# Minibinder mutations against a Brevibacterium death-on-curing toxin

An arginine stands out at this site, its long, charged side chain lying where the binder's first and third helices both meet the target. The target is a death-on-curing family toxin from a type II toxin-antitoxin system of Brevibacterium, and the binder is a 69-residue minibinder.

Target sequence: MTIVYLGVEDVIRIHDSEERSGVRDRGILESAVEAPKGGFGGQEYYESLIEKAAALMRGLAQGHPFVDGNKRCAWLSAIVFLQLNDVSIVADQKIAAEFVEITVVKNRGSIAEIAGFLNRHQVLS

Starting binder sequence: EEEEEKIDEEFRKFIIMLIILRIRMKNSNDPSAEEKFEKKLEEQLPKFIKSNPGFSKKELLRFFRLLRN

Structure prediction before any mutation:
Amino acid sequence: MTIVYLGVEDVIRIHDSEERSGVRDRGILESAVEAPKGGFGGQEYYESLIEKAAALMRGLAQGHPFVDGNKRCAWLSAIVFLQLNDVSIVADQKIAAEFVEITVVKNRGSIAEIAGFLNRHQVLS
Amino acid sequence: EEEEEKIDEEFRKFIIMLIILRIRMKNSNDPSAEEKFEKKLEEQLPKFIKSNPGFSKKELLRFFRLLRN
């Protein structure tokens, strides 16, 4: 099974779907987009799809690569990535927004915390 | 205000679906993939309008323009 990753232009398009502000820091954006593939010595840091999505979400939400809309973009990008790879997440919109704002951003949420949230909201497709 | 949240949620679902279709089209080795994608867009626009008659046509057209760039 080949994993389908998002590119920088995919994430920008997701962001631009609901937000008109621009990219604040392209280097941070590139790093966030590449985070799911991160690794050392031929071994990836994030082996599961859920962990990879968590890395993407954290990079976008905490890295703040856009002028505005980083939290929404982080959530949507993670959901798109997972669904491209046949993993469906369903969460109440208000609960998801609060999770990204508080746990991921304010409290500097770990990959494990983000992955746990995504895994708890995974549905069978 | 709750109606605005529901409309935004429906549009967000629409964004996810069409962005995924676009990504799959771009990654496809099928030489007809772009034509199939355009056909799908033509099918999906009227369906969304019919199901969400209160949604801004201006925003919908902006989104479709974004998908074609």

That arginine, Arg13, shares a target helix with Asp16, Ser17 and Glu18, beside a hydrophobic patch formed by Leu76, Val80 and Leu84. Each step mutates the working design, meaning the best binder so far. Every structure and binding outcome here is computed, not measured.

Step 1. With Leu66 to Tyr in place, the binder is predicted to fall far short of the working design. Leu66, on helix 3, lies against target Arg13, Asp16 and Ser17 and makes a backbone hydrogen bond to Arg13. Tyrosine gains a hydrogen bond to Asp16 but loses that backbone bond and the Ser17 contact, while binder Glu59 loses its salt bridge to target Arg20. The ring may be too bulky here.

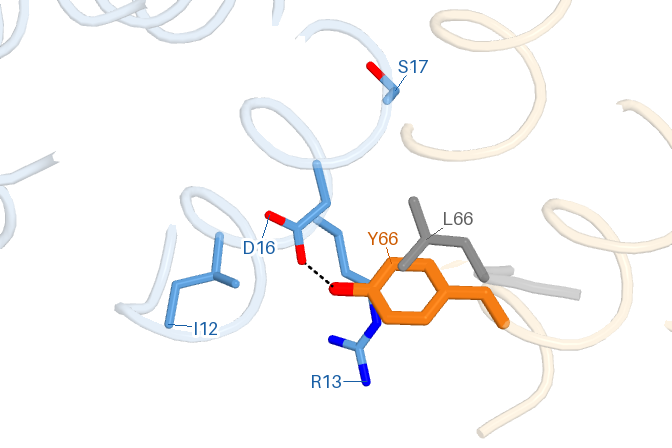
Leu66 to Tyr, with the old side chain gray, the new one orange, and target Arg13, Asp16 and Ser17 blue. Each close-up shows one of several predicted models, with close polar atoms joined by dashes; some don't hold up in repeat predictions, and the text doesn't count them.

Step 2. As for Ile23 to Val, the modelled binder holds the target about as well as the working design. Ile23, on helix 1, touches target Asp10 and Leu84, whereas the shorter valine reaches only Leu84. The Asp10 contact seems to add little, but with nothing gained, isoleucine stays.

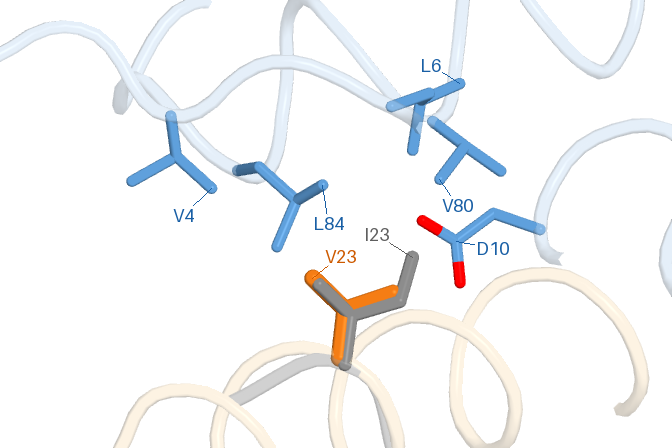
Ile23 to Val near target Asp10, Val80 and Leu84.

Step 3. Introducing Arg12 to Phe and Ile19 to His sharply lowers predicted affinity. On helix 1, Arg12 forms a salt bridge with target Glu18 and a hydrogen bond to Gln93, while Ile19 rests on target Arg13 and Ile14. The mutant cannot be placed reliably on the target. Losing a charge pair or making a packing residue polar could each be responsible.

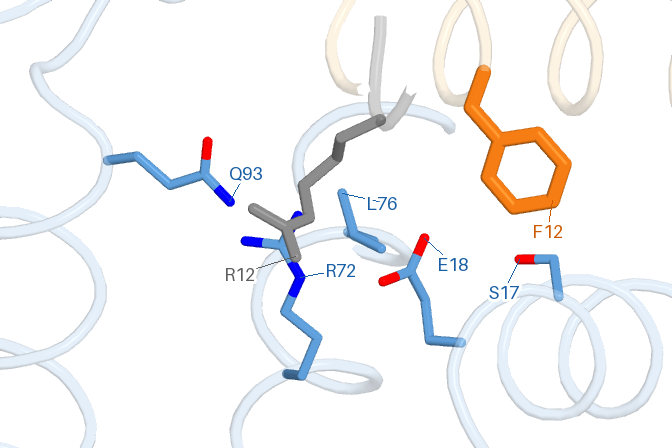
Arg12 to Phe near target Glu18, Arg72, Leu76 and Gln93.

Step 4. Ile15 to Leu is expected to impair binding. Both side chains reach from helix 1 to target Ser17 and Glu18, so the contacts do not explain the loss. Isoleucine, which branches nearer the backbone, may simply fit this surface better.

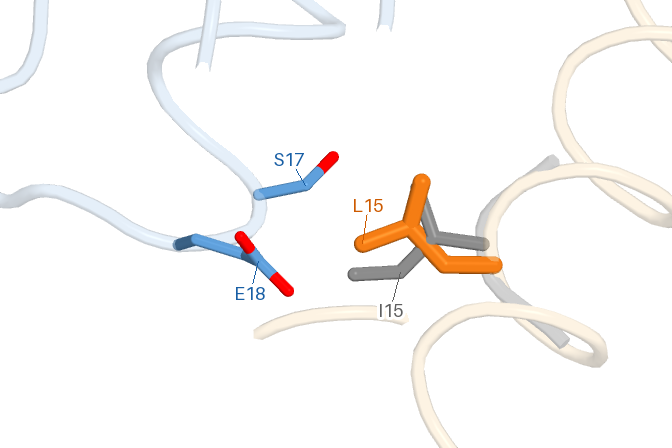
Ile15 to Leu beside target Ser17 and Glu18.

Step 5. With Ile15 to Gly in place, the computed binder badly underperforms the working design. Glycine removes the side chain that covers target Ser17 and Glu18, and no dependable binding arrangement emerges. Lost packing and glycine's tendency to destabilize helices are both plausible causes.

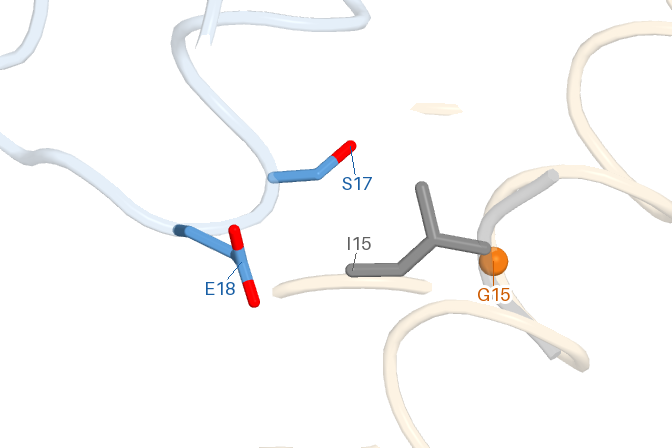
Ile15 to Gly, superimposed beside target Ser17 and Glu18.

Step 6. In the case of Arg12 to Lys, the prediction is much looser binding. Lysine still touches target Glu18 and hydrogen-bonds to Gln93, but the salt bridge disappears, and binder Ile19 leaves target Arg13. Positive charge alone seems insufficient, perhaps because pairing with Glu18 takes arginine's longer reach and broad guanidinium group.

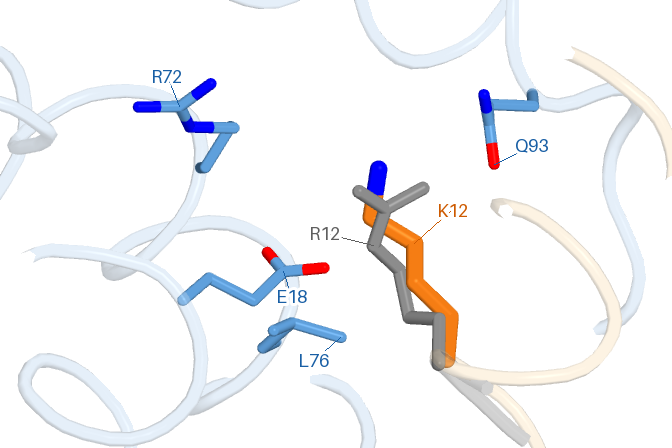
Arg12 to Lys near target Glu18, Arg72, Leu76 and Gln93.

Step 7. Introducing Asn27 to Ile greatly reduces modelled affinity. Asn27, late in helix 1, only grazes target Val4. The mutant docks differently, with isoleucine against target Gln93. A new hydrophobic group at the rim may encourage a competing arrangement.

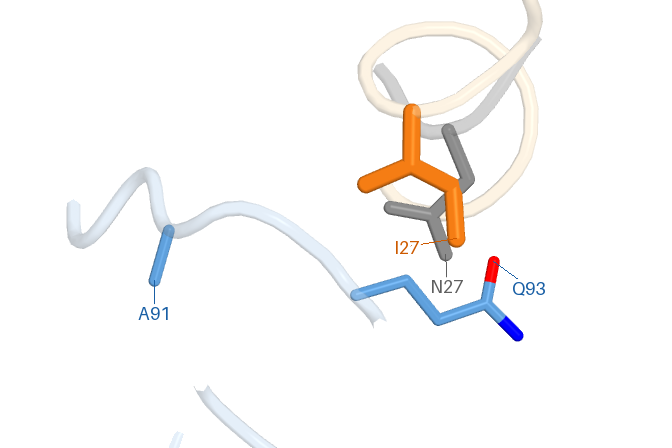
Asn27 to Ile, superimposed near target Ala91 and Gln93.

Step 8. Arg22 to Trp is predicted to impair binding severely. Arg22, on helix 1, lies against target Arg13 despite their like charges. Tryptophan removes that repulsion, but the binder sits differently and the ring merely brushes target Gln83. The original position may not accommodate so large a ring.

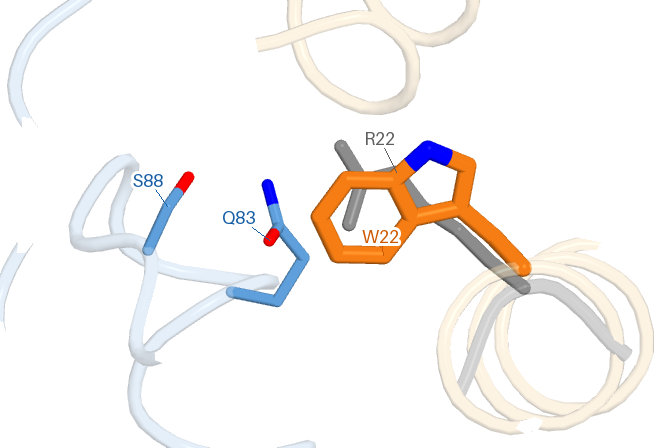
Arg22 to Trp, superimposed near target Gln83 and Ser88.

Step 9. With Ile15 to Arg in place, the binder is expected to underperform the working design. Packing against target Ser17 and Glu18 gives way to a salt bridge with Glu18, and binder Arg24 gains a hydrogen bond to the target's Gln83 backbone. However, binder Ile19, Ile20 and Glu59 lose contact with target Arg13, Leu84 and Arg20, respectively. The new charge pair apparently cannot replace isoleucine's fit.

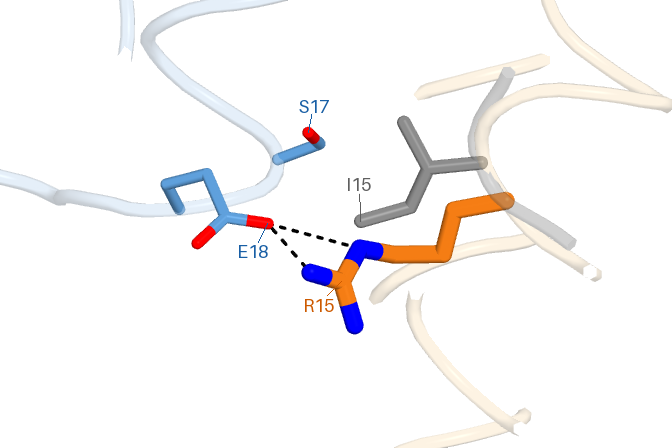
Ile15 to Arg beside target Ser17 and Glu18.

Step 10. For Glu5 to Arg together with Ile20 to Val, modelled binding is far looser. Both lie on helix 1, and position 5 has no lasting target contact before or after. The binder shifts, so position 20 trades packing against target Gln83 and Leu84 for glancing contact with Ile14, Ser17 and Val80. This step alone cannot assign the loss to either mutation.

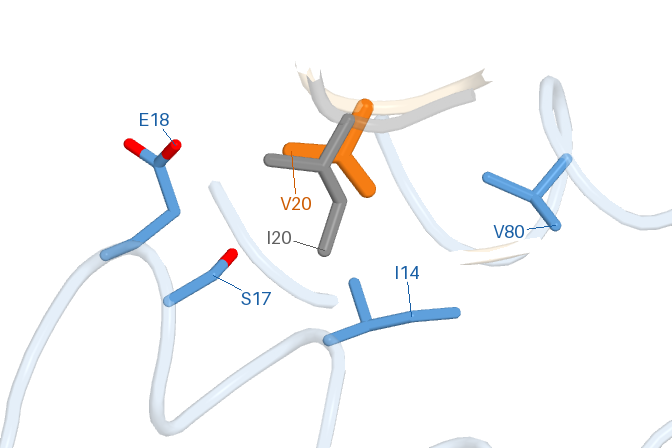
Ile20 to Val, superimposed near target Ile14, Ser17 and Val80.

Step 11. Introducing Ile20 to Val alone raises predicted affinity. Valine keeps the contacts with target Gln83 and Leu84 and adds Val80. Binder Ile16 now reaches target Ile79, binder Ile19 reaches Val80, and binder Arg24 hydrogen-bonds to the Gln83 backbone. The smaller side chain seems to let helix 1 settle closer, and Val20 joins the working design. The loss in step 10 therefore points to Glu5 to Arg, alone or in combination.

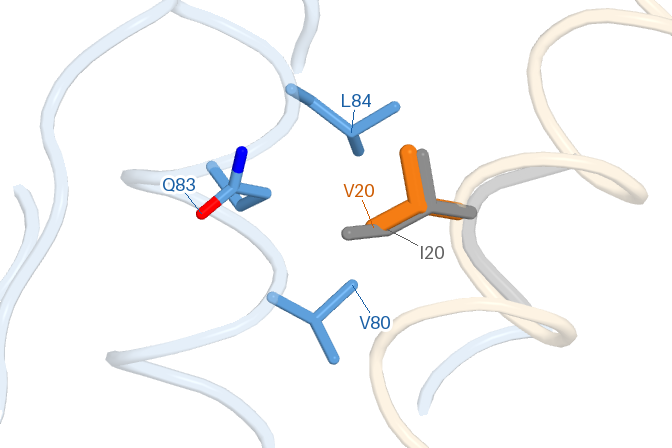
Ile20 to Val beside target Val80, Gln83 and Leu84.

Step 12. Glu1 to Ser combined with Glu9 to Asn is expected to improve binding. Position 1, at the binder's tip, makes no stable target contact in either form. Glu9, on helix 1, leans on target Gln93 close to the negative Asp92, whereas asparagine only skims Gln93. Relief of charge repulsion is a plausible reason, though neither mutation is tested alone. Both are carried forward.

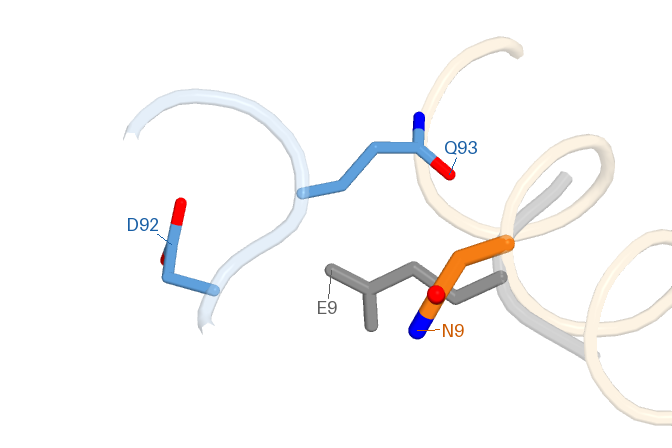
Glu9 to Asn beside target Asp92 and Gln93.

Step 13. With Arg12 to Phe alone in place, the binder is predicted to trail the working design by a wide margin. Phenylalanine escapes the like charge of target Arg72 and lies against Leu76 and Gln93, but gives up the Glu18 salt bridge and the Gln93 hydrogen bond. Binder Ile15 and Ile19 also lose target Ser17 and Arg13, respectively. New hydrogen bonds from binder Asn9 to target Asp92 and Gln93 apparently do not compensate.

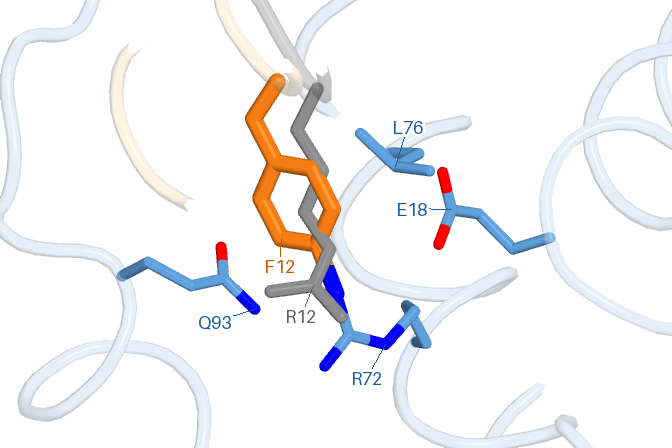
Arg12 to Phe among target Glu18, Arg72, Leu76 and Gln93.

Step 14. As for Arg12 to Phe paired with Asn27 to Arg, computed binding is much looser. The ring rests on target Trp75 and Leu76. Binder Arg27 replaces a faint contact with target Val4 by a salt bridge to Asp10 and a hydrogen bond to the Tyr5 backbone. Yet the Glu18 bridge and the same Ile15 and Ile19 packing are missing again, suggesting that gains at the rim cannot repair the center.

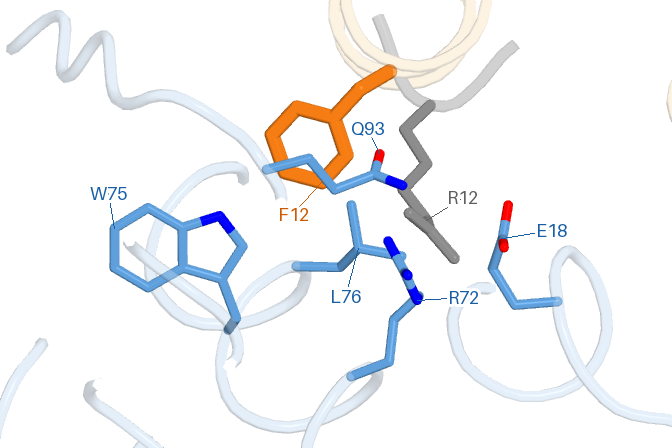
Arg12 to Phe near target Glu18, Trp75 and Leu76.

Step 15. Introducing Lys26 to Val steeply lowers predicted affinity. Neither residue makes sustained contact with the target from this helix 1 position, yet the distant binder Arg12 loses its packing against target Glu18 and its hydrogen bond to Gln93. Local contacts offer no explanation, although valine is a poorer helix former than lysine.

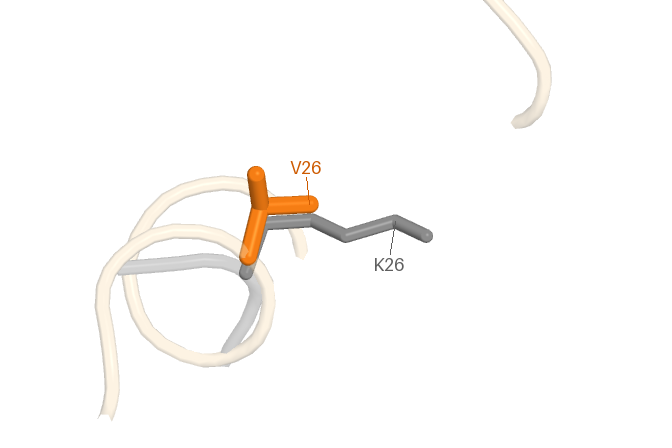
Lys26 to Val, superimposed, with no target residue near enough to draw.

Step 16. Leu66 to Thr is expected to weaken binding greatly. Of leucine's target partners, Arg13, Asp16 and Ser17, the small polar threonine keeps only Asp16. Binder Arg12, Ile15 and Ile16 also lose packing, although Lys26 gains a salt bridge to target Asp10. Taken with step 1, this suggests that position 66 needs leucine's size and aliphatic character.

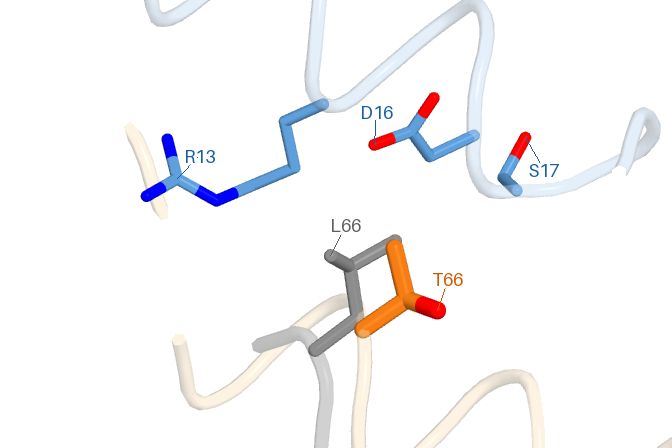
Leu66 to Thr beside target Arg13, Asp16 and Ser17.

Step 17. With Glu5 to Leu and Arg24 to His in place, the modelled binder falls far behind the working design. In that design, Glu5 forms a salt bridge with target Lys94, while Arg24, further along helix 1, pairs with target Asp86 and hydrogen-bonds to the Gln83 backbone. Leucine finds no steady partner, and histidine only rests on target Leu84. Either lost charge pair could account for the drop.

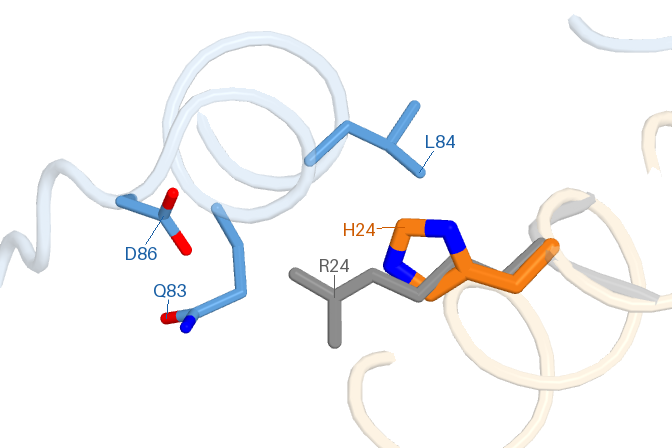
Arg24 to His beside target Gln83, Leu84 and Asp86.

Step 18. For Arg12 to Phe with Arg22 to Lys, predicted binding is looser. Phenylalanine touches target Glu18, Arg72 and Gln93 but cannot form the salt bridge. Lysine sits against target Arg13 much as arginine does, while binder Leu66 and Asn69 lose their backbone hydrogen bonds to it. The loss is milder than in step 13, so Lys22 seems to soften the cost of Phe12, though it is untested alone.

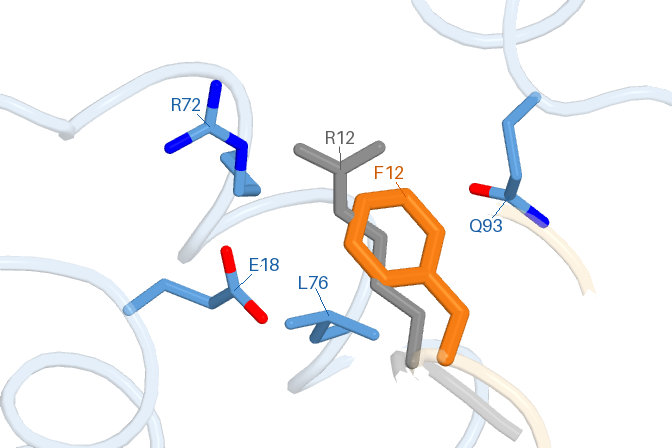
Arg12 to Phe beside target Glu18, Arg72, Leu76 and Gln93.

The best design overall comes from step 12. It carries Glu1 to Ser, Glu9 to Asn and Ile20 to Val, has a confidently modelled interface, and is predicted to bind better than the starting binder.

Final binder sequence: SEEEEKIDNEFRKFIIMLIVLRIRMKNSNDPSAEEKFEKKLEEQLPKFIKSNPGFSKKELLRFFRLLRN

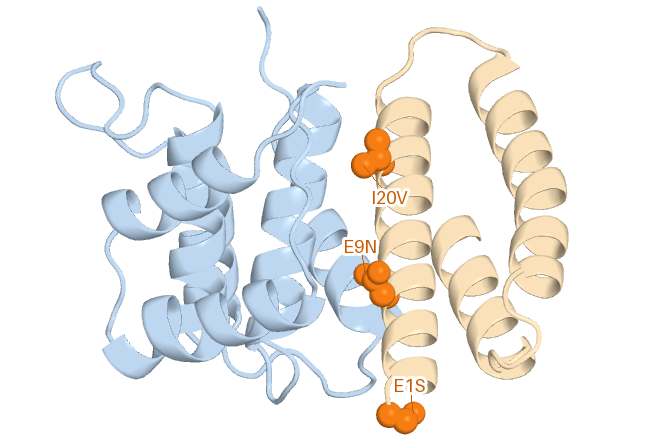
The final complex, with the target pale blue, the binder pale orange and side chains that differ from the start as orange spheres.

Against this target, the predictions favor an aliphatic stripe along binder helix 1. Ile15 covers target Ser17 and Glu18, while binder Ile16, Ile19, Val20 and Ile23 meet the surface around target Leu76, Val80 and Leu84. Shape matters: position 15 prefers isoleucine, position 20 prefers valine, and position 23 accepts either. On helix 3, Leu66 suits the surface around target Arg13 better than a large aromatic or small polar residue.

Around that stripe, the predictions favor arginine at binder position 12, paired with target Glu18. The best design also keeps salt bridges from binder Glu5, Arg24 and Glu59 to target Lys94, Asp86 and Arg20, respectively, and a neutral residue at position 9 may help near target Asp92. The predictions argue against replacing Arg12, even with lysine, against the hydrophobic substitutions tried at binder positions 22, 26 and 27, and against trading established packing for a new hydrogen bond or salt bridge.